Researcher: An aspartate in a loop of the Vibrio sulfur relay protein TusB sits among several side chains of a nanobody.

The target sequence is MLHIIKTIDAIEDSLLFSHLDDQFILVEDAVYGLISQKVLNGPIKDHLDHCYALAQDVQARGLDVQSIFKSQLVDFDAFVGLTEMHIQTMTWE

The starting nanobody is DVQLQASGGGSVQAGGSLRLSCVASQNILDFRAMGWYRQVPGSQRERVALIIDDETIYAGSVEGRFTISRDNAKNSIYLQMNNLKPEDSAVYYCRATNFLIYWGQGTQVTVSS

The predicted pose of the binder on its target:
Amino acid sequence: MLHIIKTIDAIEDSLLFSHLDDQFILVEDAVYGLISQKVLNGPIKDHLDHCYALAQDVQARGLDVQSIFKSQLVDFDAFVGLTEMHIQTMTWE
Amino acid sequence: DVQLQASGGGSVQAGGSLRLSCVASQNILDFRAMGWYRQVPGSQRERVALIIDDETIYAGSVEGRFTISRDNAKNSIYLQMNNLKPEDSAVYYCRATNFLIYWGQGTQVTVSS
């Protein structure tokens, strides 16, 4: 299952609801979570290898993310590919 | 089709060392992340160590004792486990990700007191 997370407030609940075989992408204002100490000290630490972020949304907000997240930034083409690979998607607002 | 082959488990006394290996069927530079998880019966798999690009992350319970490494020429990652404790006893799984999630078969690690 792919989780599309649109808000910073939805990050913790989506990760706690999920399975280790699920995939996650932060879009829109959820990308502010990548510079939030509260978010980075929460459950996201156990999901770093399967939690992505839309590069365009990070760039549009001028965010300087830690190096560990740079390989987890994906462009629109990769985001479309990620959505096509999963049978089910869930959107969190 | 991606295959991950984990090996190097076994039995050791507390304070001992083991080295786990995971060999991938494809070039490991194609993965965004690789790492090790472990599981004791009745529990969820827990993260032990990850490599994401050139960054490493460890579970707090193993930090300073375990070292994850990568050998691109051998398409392999390793977990060097030093100063092993009975609570480190588990089945250890290799994992790789690139928009899909791939697991190796488990290798048993048993640490006796």

How do they meet?

Modeller: That is target Asp49, numbering each chain sequentially rather than by an antibody scheme. Binder Ala33, Leu50, Arg95 and Thr97 surround it. Elsewhere, CDR2 meets the target helix around Ile68, and CDR3 reaches target Tyr52 and Met85. All structures and outcomes here are computed, not measured.

Researcher: The starting design is our reference. What does the first step, Ile52Leu in CDR2, do?

Modeller: Predicted binding is essentially unchanged. Leucine keeps target Leu48 but trades Ile68 and Gln72 for Phe69. Binder Arg32 gains contacts while Glu55 and Ile57 lose some, perhaps balancing out. The reference stays.

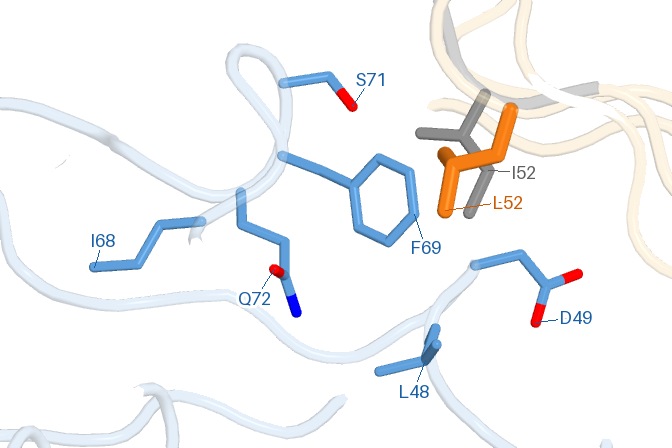
Ile52Leu near target Leu48, Ile68, Phe69 and Gln72, with the old side chain gray, the new one orange and target residues blue. Each close-up shows one of several predicted models, with close polar atoms joined by dashes; the text follows the consensus of the predictions, so the two can differ.

Researcher: And Ile57Phe in CDR2 with Thr97His in CDR3?

Modeller: The pair is predicted to impair binding severely. Binder Ile57 lies against target Leu48 and Ile68, and Thr97 hydrogen-bonds to the target's Asp49 backbone. Larger rings may not fit, but the variant has no reliable pose to show that.

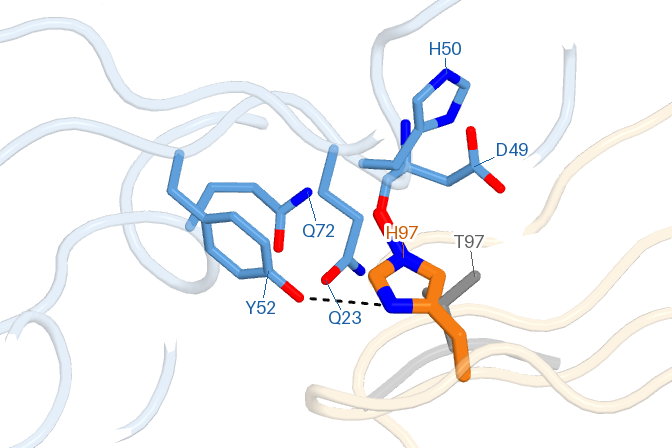
Thr97His beside target Asp49, His50 and Tyr52.

Researcher: What about Arg95Tyr and Ile101Leu, both in CDR3?

Modeller: This variant underperforms badly in silico. Tyrosine hydrogen-bonds to target Asp49, but loses arginine's salt bridge there and its bond to the Leu20 backbone. Leucine keeps isoleucine's target partners, Asp21, Gln23 and His50. This step alone cannot apportion the loss.

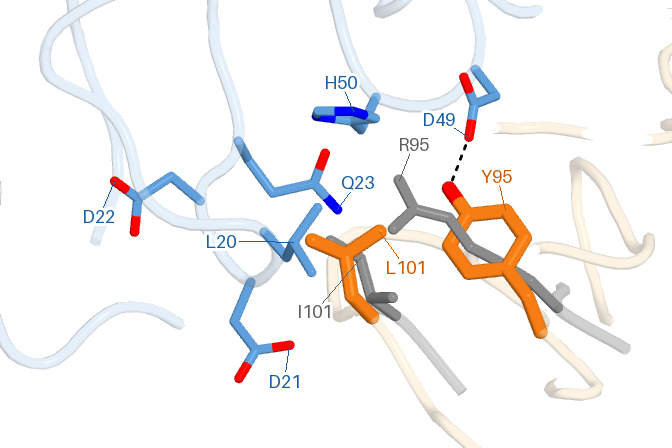
Arg95Tyr and Ile101Leu among target Leu20, Asp21, Gln23, Asp49 and His50.

Researcher: How does Phe99Pro in CDR3 fare?

Modeller: It is predicted to bind far more weakly. Phenylalanine covers a largely hydrophobic target patch of Tyr52, Val74, Ala78, Leu82 and Met85. Proline no longer reaches Val74 or Ala78, and the backbone hydrogen bond to Tyr52 disappears, plausibly because proline has no amide hydrogen.

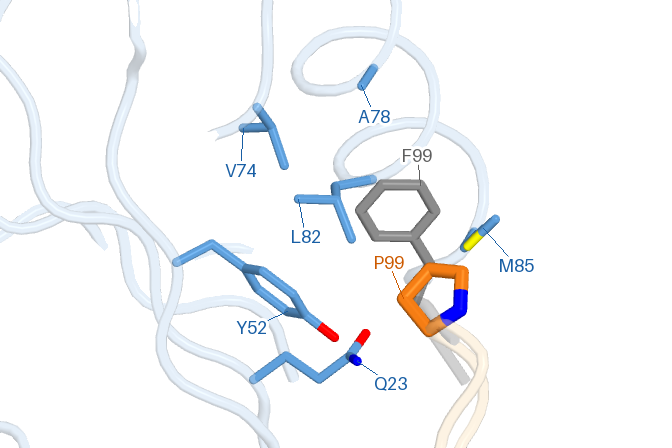
Phe99Pro against target Tyr52, Val74, Ala78, Leu82 and Met85.

Researcher: Arg32Leu in CDR1 with Asp53Asn in CDR2?

Modeller: Together they are predicted to impair binding. Leucine still touches target Tyr52 but gives up arginine's hydrogen bond to the Ser71 backbone. Asparagine adds bonds to target Ile68, Ser71 and Gln72, so extra hydrogen bonds do not guarantee a better design.

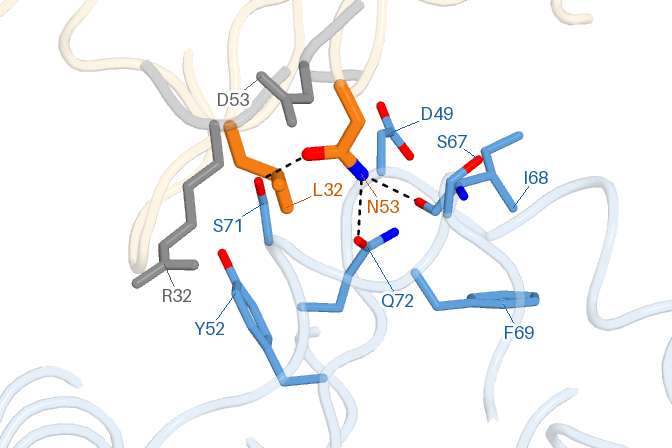
Arg32Leu and Asp53Asn near target Tyr52, Ile68, Ser71 and Gln72.

Researcher: What does Arg95Tyr do alone?

Modeller: It underperforms in silico. Again a neutral hydrogen bond replaces the salt bridge to target Asp49, suggesting that the charge matters. The drop is smaller than with Ile101Leu included, so that mutation probably carries its own cost in the pair.

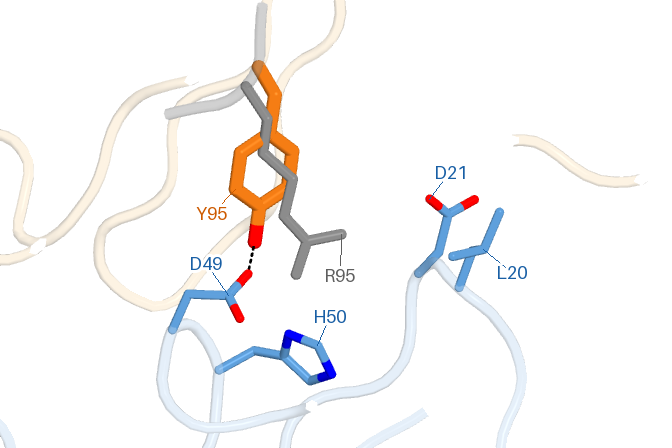
Arg95Tyr beside target Leu20 and Asp49.

Researcher: And Ala33Val in CDR1?

Modeller: Much weaker binding is predicted. Alanine rests against target Asp49, and the valine variant cannot be placed with confidence. There may be no room for a branched side chain.

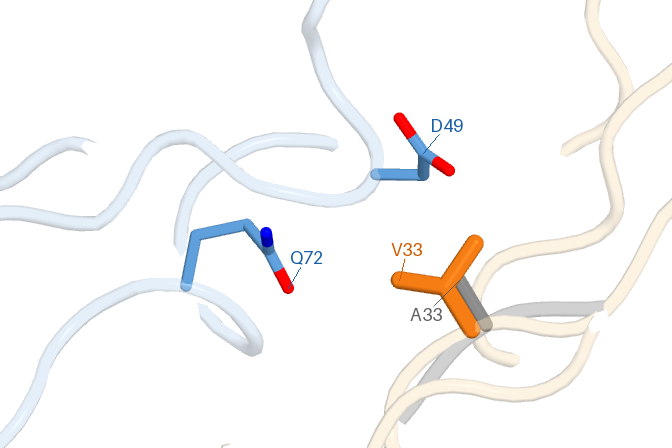
Ala33Val near target Asp49 and Gln72.

Researcher: What happens with Phe99His?

Modeller: It is predicted to impair binding greatly. Of the hydrophobic target patch, histidine touches only Met85, and its backbone lacks phenylalanine's bonds to target Gln23 and Tyr52. A smaller, more polar ring seems poorly matched to this surface.

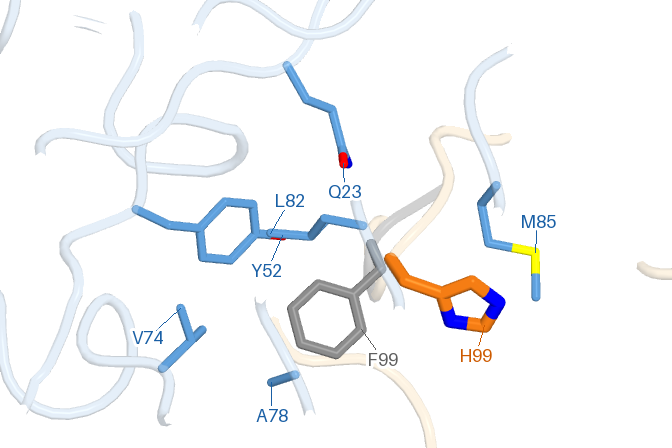
Phe99His with target Gln23, Tyr52 and Met85.

Researcher: And Phe99His combined with Ile57Leu?

Modeller: That also underperforms heavily in silico. Leucine preserves the contacts with target Leu48 and Ile68. Histidine keeps a backbone bond to target Gln23 but again leaves most of the patch, which could account for the loss by itself.

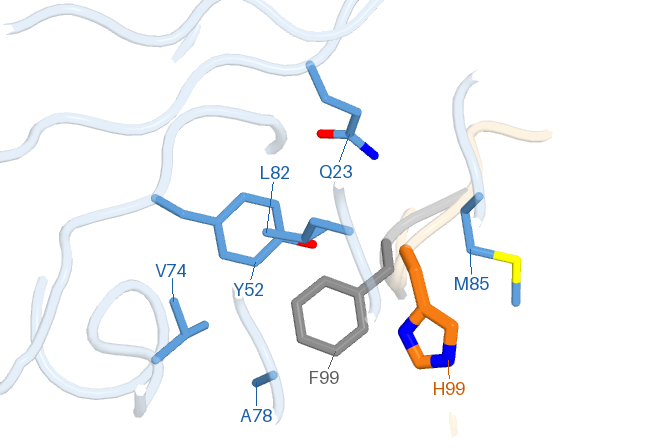
Phe99His facing target Gln23, Val74, Leu82 and Met85.

Researcher: How about Phe99Trp with Ile101Val?

Modeller: This design is predicted to bind more weakly. Tryptophan covers the same patch, though the backbone bond to target Tyr52 passes to binder Asn98. The shorter valine retains target Asp21 but loses Gln23 and His50. Either mutation could be responsible.

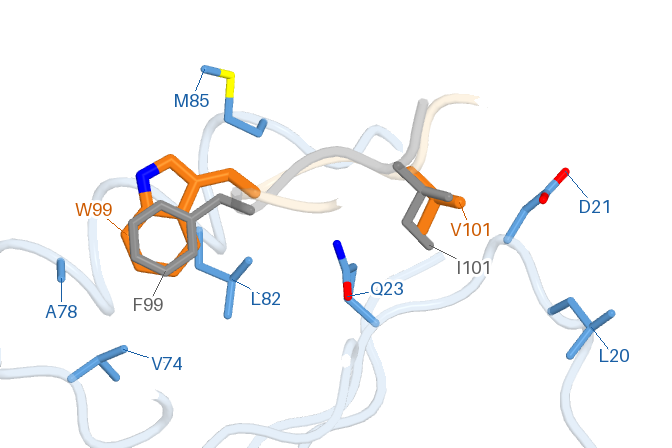
Phe99Trp and Ile101Val among target Asp21, Gln23, Val74 and Met85.

Researcher: What does the charge reversal Arg32Asp do?

Modeller: It leaves predicted binding about level. Aspartate hydrogen-bonds to target Tyr52 and touches Ser71, whereas arginine touches the former and bonds to the latter's backbone. Positive charge appears dispensable here. The starting design remains the reference.

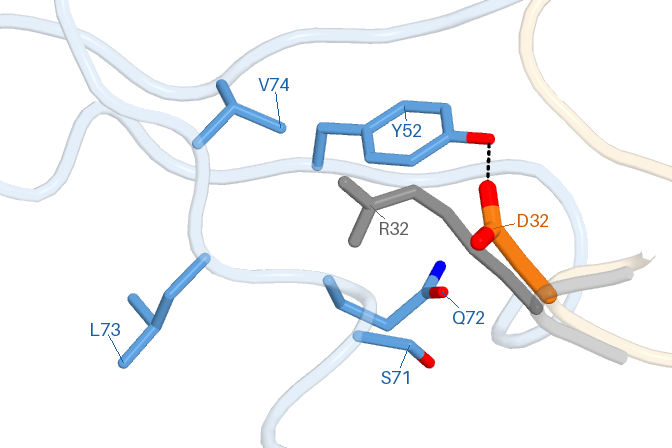
Arg32Asp near target Tyr52 and Ser71.

Researcher: And Asp53Gly?

Modeller: It is predicted to improve binding, and becomes the reference. Aspartate leans on target Ser71, which glycine only grazes. The contacts do not explain the gain; perhaps glycine relaxes the loop or avoids partly burying an unpaired charge.

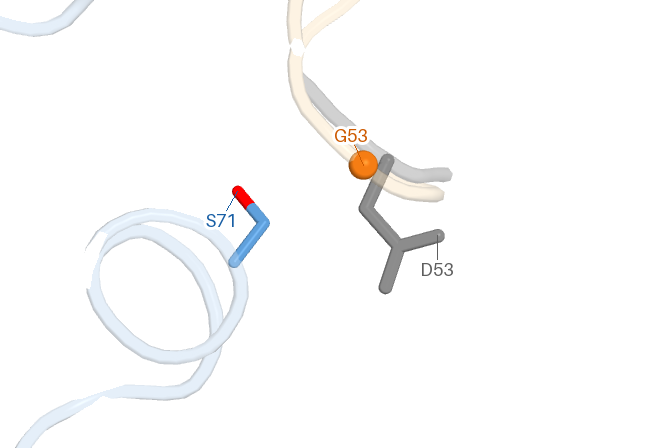
Asp53Gly beside target Ser71.

Researcher: With Gly53 carried forward, what about Arg32Lys plus Ala33Val?

Modeller: The variant is predicted to bind much more weakly. No dependable pose shows what becomes of arginine's bond to target Ser71 or alanine's contact with target Asp49. Valine is the likelier cause, given its earlier result alone.

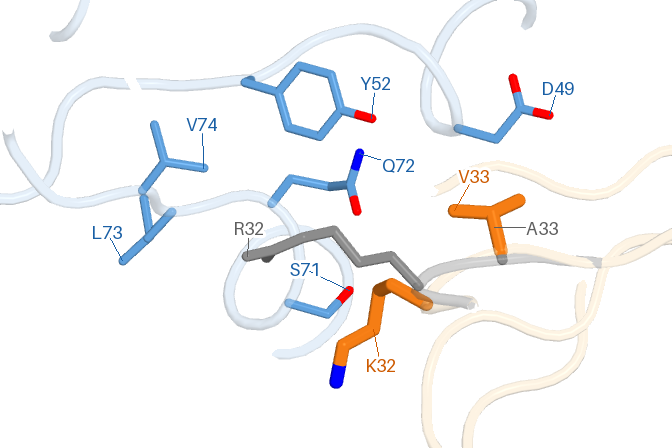
Arg32Lys and Ala33Val laid onto the earlier design's pose, near target Asp49, Tyr52 and Ser71.

Researcher: Arg95His with Leu100Phe, in CDR3?

Modeller: They underperform the reference by a wide margin in silico. Mostly neutral histidine, like tyrosine, hydrogen-bonds to target Asp49 without the salt bridge or the Leu20 bond. Phenylalanine keeps leucine's contact with target Met85, but binder Phe99 loses its own. Both changes may contribute.

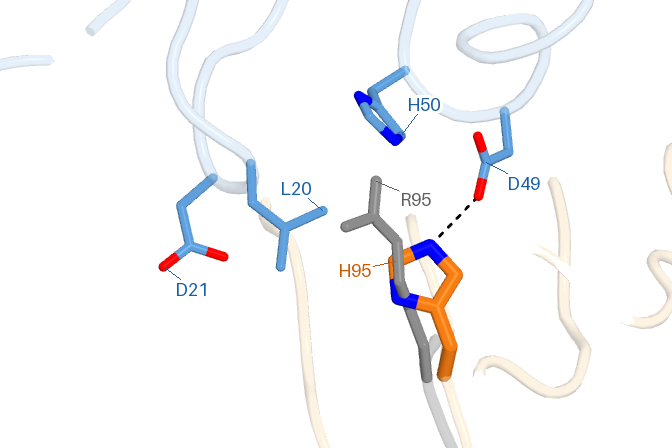
Arg95His near target Leu20, Asp49 and His50.

Researcher: What about Leu50Asn in CDR2 with Thr97Ser?

Modeller: This pair is predicted to bind more tightly, and both mutations join the reference. Asparagine stays against target Asp49, offering the carboxylate a more polar neighbour. Serine keeps the bond to that residue's backbone and adds one to target Tyr52, while the binder's Gly53 backbone now bonds to target Ser71. Neither mutation can be credited separately.

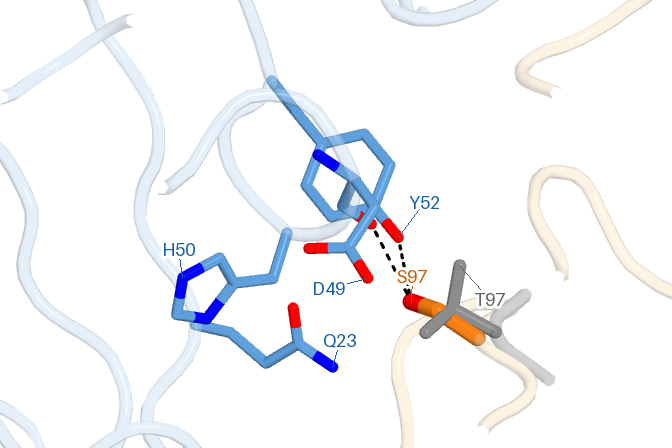
Thr97Ser beside target Asp49 and Tyr52.

Researcher: And Ile52Arg with Leu100Val?

Modeller: They are predicted to impair binding sharply, so neither is kept. In the reference, binder Ile52 nestles among target Leu48, Asp49, Ile68 and Gln72, and binder Leu100 touches target Met85. A long, charged arginine may not suit isoleucine's place, but the variant's pose is too uncertain to tell.

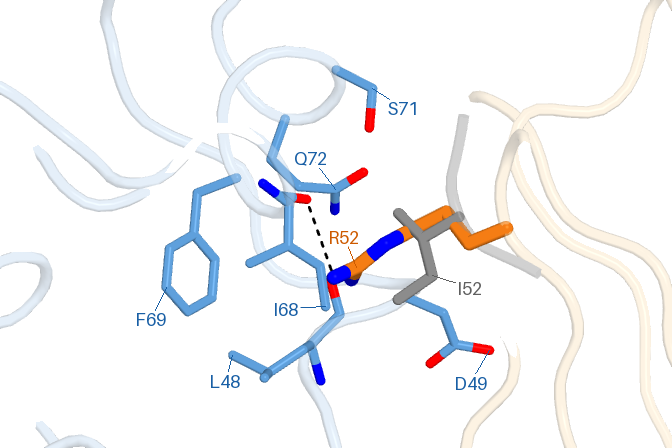
Ile52Arg among target Leu48, Asp49, Ile68 and Gln72.

Researcher: Which design is best overall?

Modeller: The one carrying Leu50Asn, Asp53Gly and Thr97Ser, which far outperforms the start in silico and has a confidently predicted interface.

Its sequence is DVQLQASGGGSVQAGGSLRLSCVASQNILDFRAMGWYRQVPGSQRERVANIIGDETIYAGSVEGRFTISRDNAKNSIYLQMNNLKPEDSAVYYCRASNFLIYWGQGTQVTVSS

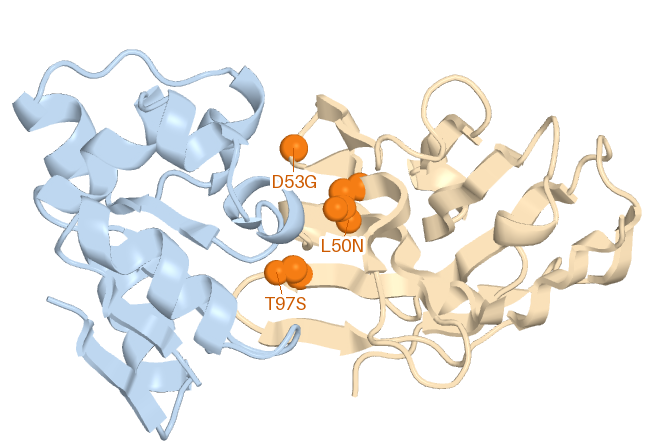
The final complex, with the target pale blue, the binder pale orange and the changes Leu50Asn, Asp53Gly and Thr97Ser as orange spheres.

Researcher: So what does this target want from a binder?

Modeller: The predictions favor two binder anchors: Arg95, pairing its charge with target Asp49, and Phe99, spreading a hydrophobic ring over the patch around target Tyr52 and Leu82. Near that aspartate, they favor a tiny Ala33 and the polar combination of Asn50 and Ser97 on the binder. They also prefer glycine at binder position 53, and the best design keeps aliphatic side chains at 52, 57, 100 and 101. Position 52 tolerates leucine, and 32 tolerates aspartate. They argue against tyrosine or probably histidine at 95, proline or histidine at 99, and added bulk at 33. Bulky rings at 57 or 97 and arginine at 52 look risky too, though that evidence comes only from paired mutations.